The antibody Fv studied here covers a patch of a Terrabacteria nitroreductase where a strand bearing two isoleucines lies among tryptophans and loops dotted with aspartates. Every structure and every verdict on binding below comes from computation, not experiment.

Target sequence: MQEEVQHLAGEDFCYLTTTGRRSGKAHTIEIWFALNDTTLYLLSGGRDRADWVKNIHQQPAVQVRLGPTTYMGRARILARGTEDELARQIVFAKYAARSTDDLTEWSRASLAVAIDLLNEVK

Starting heavy and light chains: VH: QVQLQQSGPRLVRPSQTLSLTCAISGDSVSRKRVPWSWIRQSPSRGLEWLGRTVNDYRWFNDYAVSVKSRITVNPDTSRNQFTLQLNSVTPEDTALYYCAREDTMGDAKILAYWGQGTLVTVSS VL: QSALTQPASVSGSPGQSITISCTGTSSNVGNDFGVSWYQQHPDKAPKVLLYDDFVLPSGVSSRFSGSKSGNTASLTISGLQAEDQADYHCSSYLYDKTYVFGGGTKLTVL

This is the structural model for those sequences.
């Protein structure tokens, strides 16, 4: 699993599926990510006001598609600390080279979310 | 710095094809997973997103339902530009046409860079 | 008919605050994608003013703010200034990968 996931670290986007907190239905978004081992790190510019963040707050079980492969995952909204700082650093590092915009303030001000990848969905 | 420069005829007769070109500087039309789109603006309908082309190991298109049967957006990698073709136009297609580059910003989708606009009149 | 409903015009005096609404449905404004707002001065192309309901791009004044409740997004401009006189457009991104816009709001600074 870890070697398969590492080959997908260079993908531009992951596809995060959350459970809609009002509808109960699956909602999928295309979003930036950075990978460390088998943990995905996401940043929300909308912080905890973003709908996908509200969805994971209520139901942290998610699915994530990376390239051709879909994984079950468990989301964690990060508090200030070492993992929060890592998340910001690695997302910034990955996308600063791919963007013409200055991401410094965005990466600093966003809310960090970790997703622990679990089993592959067949 | 990304800049989009539009060109094309400003008068088109009904039933003909509207054709516009957007030339890109400071970026490449072929840059992977960067979409290039057309939007139009009229007093009665405001802004309307029309469609895009995007290179993701091959070229893909997405079009607004309202124009899907008549629209084509094509890249021209040799000239670093992309085009709009809208077939079978009527006076209702009279509008100010813009090209744009779409960006993904984390979880957000935005129309980040816009051309200067081309007013196209469809009239006899 | 535009997909999202905005007031056609709003006005205010310098220093005041104004709010522009953008109403849609659960499939657009109320979906998982954030609402974006574009500012358009006369004879100019639209420019991204904010996205993700309330996130300001680098260089945009903090006098602008956004919010969303249910199927209605709002743009608020505080400390109104003459250069804020422009058209304002809200936009949603849809799951079919398309964009829809409001009809636009003309802001007049008196």
């Amino acid at each position: 699993m870890q070697e398969e996931v590492q080959h997908l670290a260079g993908e531009d986007f992951c596809y995060l599926t959350t459970t809609g907190r009002r509808s109960g239905k699956a909602h999928t978004i295309e979003i930036w990510f950075a990978l460390n081992d088998t943990t995905l790190y996401l940043l929300s510019g909308g912080r905890d006001r973003a709908d996908w963040v509200k969805n994971i707050h209520q139901q942290p079980a998610v699915q994530v598609r990376l390239g051709p492969t879909t994984y079950m995952g468990r989301a964690r909204i990060l508090a200030r600390g070492t993992e929060d700082e890592l998340a910001r650093q690695i997302v910034f590092a990955k996308y600063a080279a791919r963007s013409t915009d200055d991401l410094t303030e965005w990466s600093r001000a966003s809310l960090a979310v970790a997703i622990d990848l679990l089993n592959e969905v067949k | 710095q990304v800049q989009l420069q539009q060109s094309g005829p400003r008068l088109v007769r009904p039933s003909q094809t509207l054709s516009l070109t957007c030339a890109i500087s400071g970026d490449s039309v072929s840059r992977k997973r960067v979409p290039w789109s057309w939007i139009r603006q009229s007093p009665s309908r405001g802004l309307e997103w029309l469609g895009r082309t995007v290179n993701d190991y091959r070229w893909f298109n997405d079009y607004a339902v309202s124009v899907k049967s008549r629209i084509t957006v094509n890249p021209d990698t040799s000239r670093n530009q992309f085009t709009l073709q809208l077939n079978s136009v009527t006076p209702e297609d009279t509008a100010l046409y813009y090209c744009a580059r779409e960006d993904t910003m984390g979880d957000a989708k935005i129309l980040a860079y816009w051309g200067q606009g081309t007013l196209v009149t469809v009239s006899s | 008919q535009s997909a999202l409903t905005q007031p056609a015009s709003v006005s205010g005096s310098p220093g005041q605050s104004i709010t522009i609404s953008c109403t849609g449905t659960s499939s657009n404004v109320g979906n998982d994608f954030g609402v974006s707002w574009y500012q358009q001065h006369p004879d100019k192309a639209p420019k991204v003013l904010l996205y993700d309901d309330f996130v300001l791009p680098s260089g945009v004044s903090s006098r602008f703010s956004g919010s969303k409740s249910g199927n209605t997004a709002s743009l608020t401009i505080s400390g109104l200034q003459a250069e804020d006189q422009a058209d304002y457009h809200c936009s949603s991104y849809l799951y079919d990968k398309t964009y829809v816009f409001g009809g636009g709001t003309k802001l007049t600074v008196l």

Residues are numbered sequentially along each chain, not by an antibody scheme. Each candidate is made from, and compared with, the parent sequence, meaning the best design so far.

Candidate 1 combines heavy G106F and light D32Q. The glycine forms a backbone-to-backbone hydrogen bond with target W32, and the aspartate rests against target H27 and hydrogen-bonds to it. Predicted binding is far weaker, and both mutations are dropped. No reliable complex emerges. A phenyl ring may crowd the closely paired backbones, though its effect cannot be separated from the glutamine's.

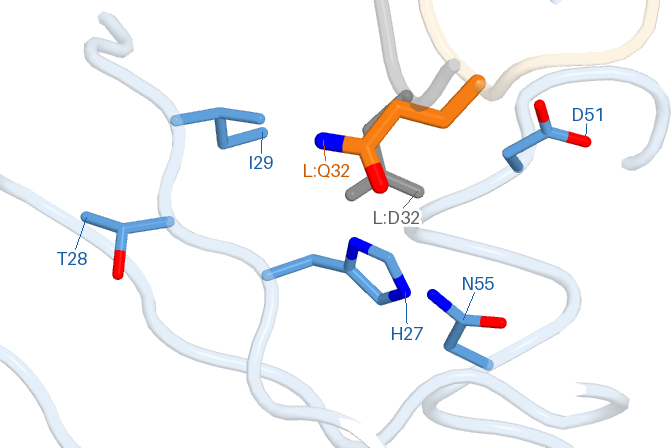
Light D32Q beside target H27, I29 and D51, with the old side chain gray, the new one orange and target residues blue. Each close-up shows one of several predicted models, with close polar atoms joined by dashes; only those that persist from model to model count as bonds in the text.

Candidate 2 carries heavy D107V. This CDR-H3 aspartate lies against target I31 and W52, hydrogen-bonding to the latter. Predicted affinity rises, and the candidate becomes the parent sequence. Valine gives up the hydrogen bond but nestles against target I29 and I31, while heavy T104 gains contact with target W32. The isoleucines probably suit a nonpolar neighbor better than a carboxylate, which is costly to strip of water.

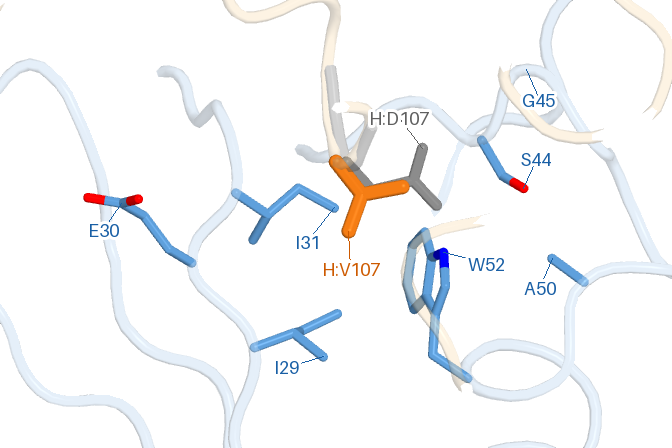
Heavy D107V with target I29, I31 and W52.

Candidate 3 pairs heavy R33G with heavy I110F. The CDR-H1 arginine forms a salt bridge with target D12, whereas the isoleucine has no lasting target contact. The pair is superior by the score and is carried forward. Glycine only grazes target D12, but heavy K32 takes over the salt bridge, and heavy R31 hydrogen-bonds to the backbone of target R98. The phenylalanine stays off the target, so any contribution from it is presumably indirect.

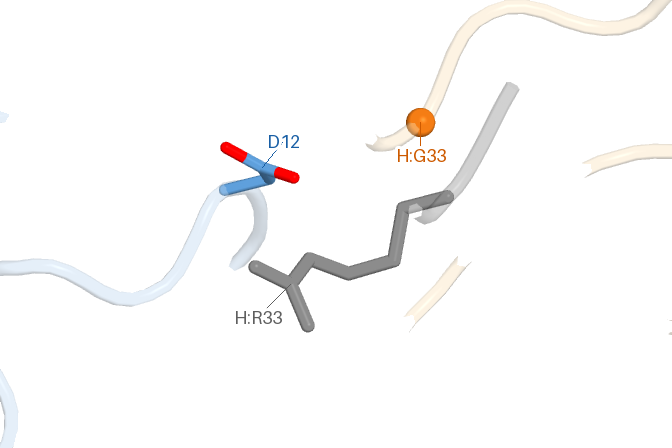
Heavy R33G next to target D12.

Candidate 4 introduces heavy M105L and light D32V. The methionine sits among target W32, L103 and W106; the aspartate touches target I29, near the like charge of target D51. Predicted affinity falls sharply, so the parent sequence stands. The antibody cannot be placed with confidence. Branched leucine may fit less well than flexible methionine, but either mutation could be responsible.

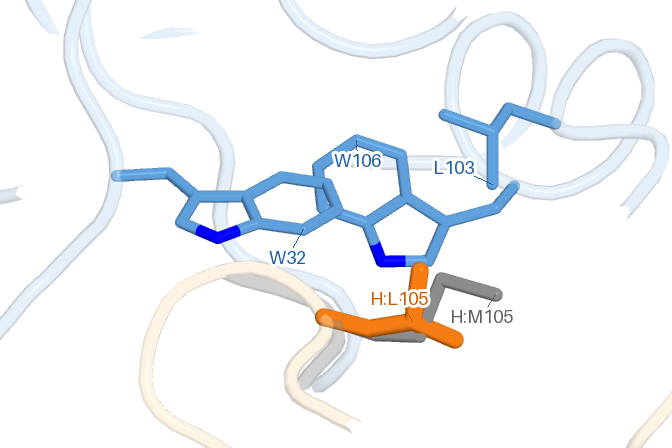
Heavy M105L among target W32, L103 and W106.

Candidate 5 makes heavy G33R and heavy D103V. The glycine hardly reaches target D12, and the aspartate lies close to another acid, target D101. Together the mutations are predicted to boost binding, and both are kept. Arginine reclaims the target D12 salt bridge from heavy K32, despite the nearby positive charge of target R98, and valine rests against target D101. Relief of repulsion between the acids is a plausible reason, although this candidate does not isolate it.

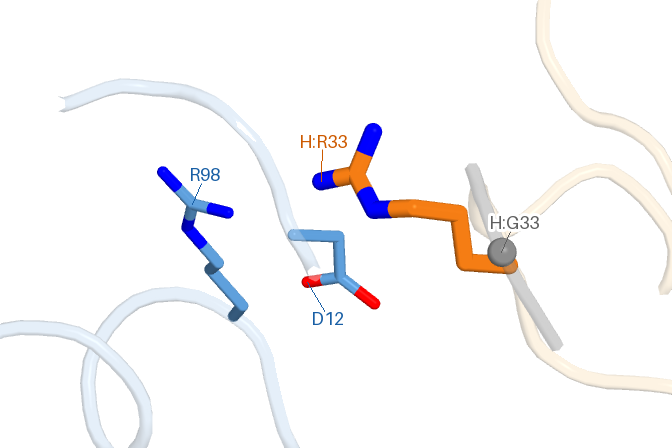
Heavy G33R with target D12 and R98.

Candidate 6 tests light L94T, at a CDR-L3 position with no persistent target contact. Predicted binding is essentially unchanged, and leucine stays. Threonine does not engage the target either, which probably explains the indifference.

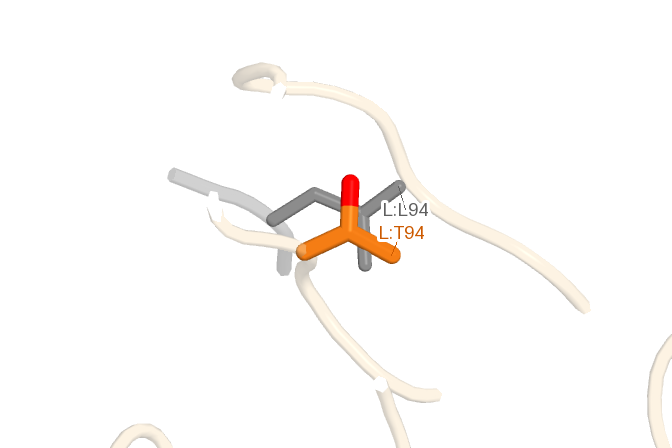
Light L94T, with no target residue near enough to show.

Candidate 7 joins heavy R33Q to heavy T104D. The arginine pairs with target D12, while the threonine lies against target F13 and W32. This candidate is far inferior by the score and is set aside. With no dependable model of the complex, the cause is uncertain. The aspartate would put a charge against aromatic rings, near target acids, just as the glutamine removes a positive charge.

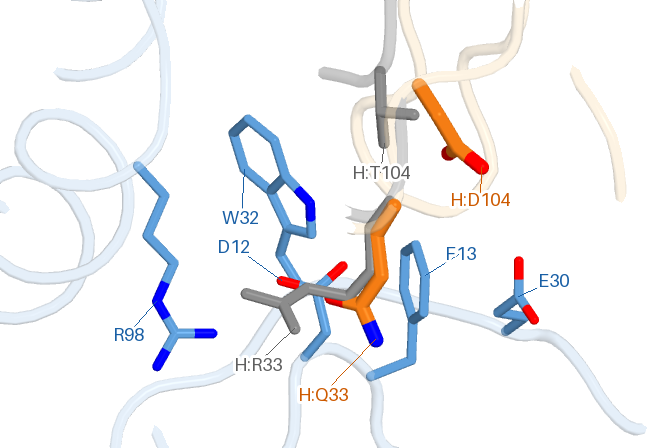
Heavy R33Q and T104D overlaid on the parent's pose, near target D12, F13, E30 and W32.

Candidate 8 has a single mutation, heavy M105I. In the current parent sequence, methionine contacts target L103 and W106. The mutation is predicted to diminish binding and is not kept. Isoleucine touches both residues and target W32 as well, but amid other shifts, hydrogen bonds from heavy R101 to target T100 and from light G66 to target R49 disappear. Branching near the backbone may nudge the loop, so hydrophobicity alone seems insufficient here.

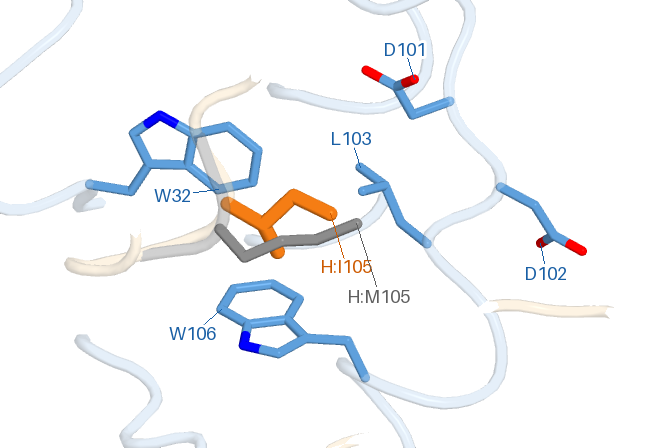
Heavy M105I with target W32, L103 and W106.

Candidate 9 brings together heavy V103T and light Y99W. The valine leans on target D101, and the tyrosine has no regular partner on the target. Predicted binding is stronger, making this the new parent sequence. Threonine only brushes target D101, and tryptophan makes no lasting contact. Elsewhere, hydrogen bonds form from heavy D27 to target T100 and from light D32 to target H27. The gain may reflect a resettling of the loops, and neither mutation can be credited alone.

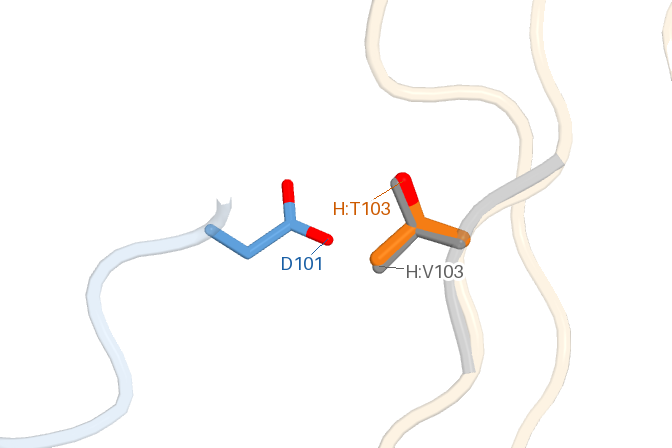
Heavy V103T beside target D101.

Candidate 10 carries heavy R101N and light D32L. The arginine hydrogen-bonds to target T100 and forms a salt bridge with target D101; the aspartate hydrogen-bonds to target H27 and touches target I29. Predicted affinity falls, and both original residues remain. Asparagine loses the arginine's contacts, and the bond from heavy D27 to target T100 also goes. Leucine spreads across target H27, I29, D51 and W52 without the hydrogen bond. The lost polar interactions probably outweigh this packing and a new salt bridge from light K68 to target D51.

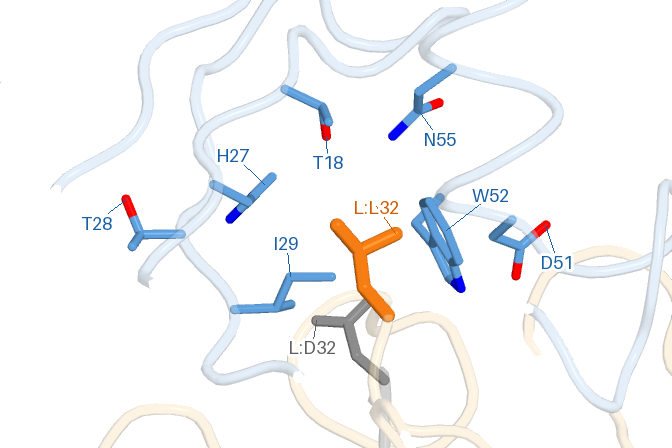
Light D32L among target H27, I29, D51 and W52.

Candidate 11 makes light S58R and light Y95V, whose original residues just skim target E105 and T28, respectively. Predicted affinity holds about level, so neither is adopted. Arginine forms a salt bridge with target D102, and valine has no stable contact. A salt bridge at the rim may be worth little in competition with water, or the two effects may cancel.

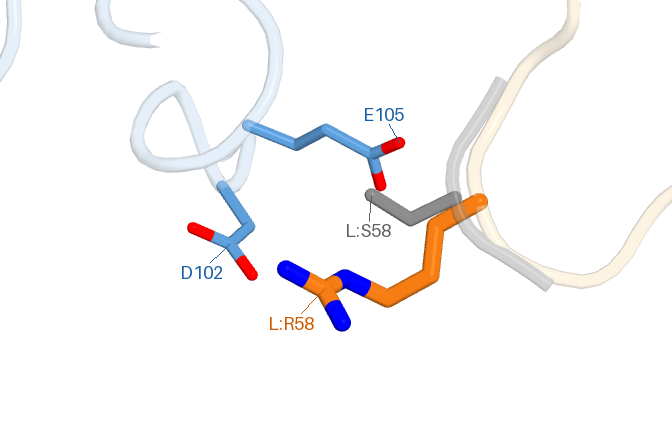
Light S58R with target D102 and E105.

Candidate 12 applies heavy R33G alone, removing the side chain paired with target D12. The result is comparable by the score, and the parent sequence keeps arginine. Glycine does not engage the target, but heavy K32 again supplies the salt bridge, which likely compensates. This hints that the accompanying mutations drove candidates 3 and 5, although their backgrounds differ.

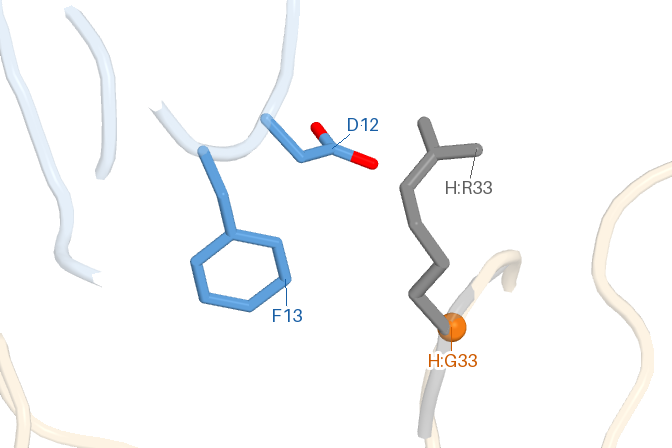
Heavy R33G near target D12 and F13.

Candidate 13 tests light Y95Q, replacing a tyrosine in glancing contact with target T28. Predicted binding stays about the same, and tyrosine is retained. Glutamine finds no steady partner, suggesting, as in candidate 11, that this position contributes little.

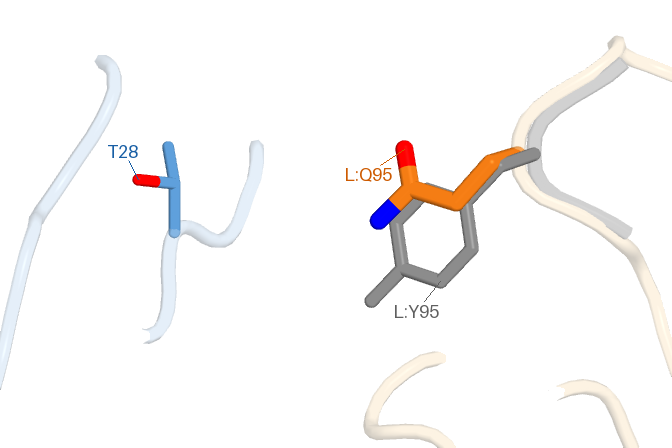
Light Y95Q next to target T28.

Candidate 14 combines heavy G106A and heavy K109P. The glycine makes the backbone hydrogen bond to target W32, and the lysine forms a salt bridge with target E30. The pair is predicted to diminish binding greatly and is discarded. No trustworthy bound arrangement is found. Proline removes a charge and constrains the backbone, while even alanine's methyl group may crowd the glycine site; either could disrupt CDR-H3.

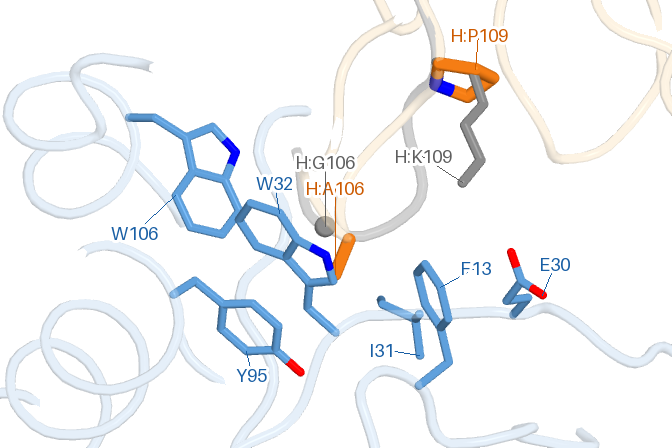
Heavy G106A and K109P overlaid on the parent's pose, near target E30, I31 and W32.

The best design overall is candidate 9, with far stronger predicted binding than the starting antibody and a confidently modelled interface. It differs from the start by heavy D103T, D107V and I110F, and light Y99W.

Final sequences: VH: QVQLQQSGPRLVRPSQTLSLTCAISGDSVSRKRVPWSWIRQSPSRGLEWLGRTVNDYRWFNDYAVSVKSRITVNPDTSRNQFTLQLNSVTPEDTALYYCARETTMGVAKFLAYWGQGTLVTVSS VL: QSALTQPASVSGSPGQSITISCTGTSSNVGNDFGVSWYQQHPDKAPKVLLYDDFVLPSGVSSRFSGSKSGNTASLTISGLQAEDQADYHCSSYLYDKTWVFGGGTKLTVL

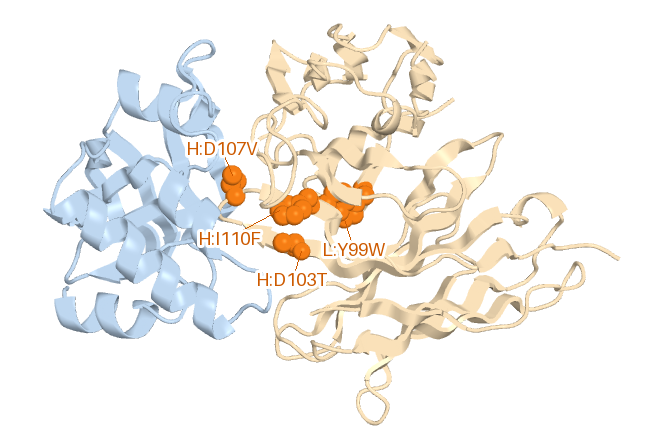
The whole final complex, with the target pale blue, the antibody pale orange and side chains that differ from the start as orange spheres.

Against this target, the predictions favor an interface centered on CDR-H3. The clearest preferences are nonpolar valine over aspartate at heavy 107, facing target I29 and I31, and unbranched methionine at heavy 105, facing target L103 and W106. Paired mutations give more tentative support to glycine at heavy 106 for backbone bonding with target W32, threonine at heavy 104 against target F13 and W32, and an uncharged residue at heavy 103.

Around this center, the favored designs meet target acids with positive charges: heavy R101 for target D101, heavy K109 for target E30, and either heavy R33 or K32 for target D12. Light D32 adds a hydrogen bond to target H27, while light 58, 94 and 95 tolerate the mutations tried. The predictions argue against acids at heavy 103, 104 or 107, branching at heavy 105, a side chain at heavy 106 and proline at heavy 109, though only the preferences at heavy 105 and 107 rest on single mutations.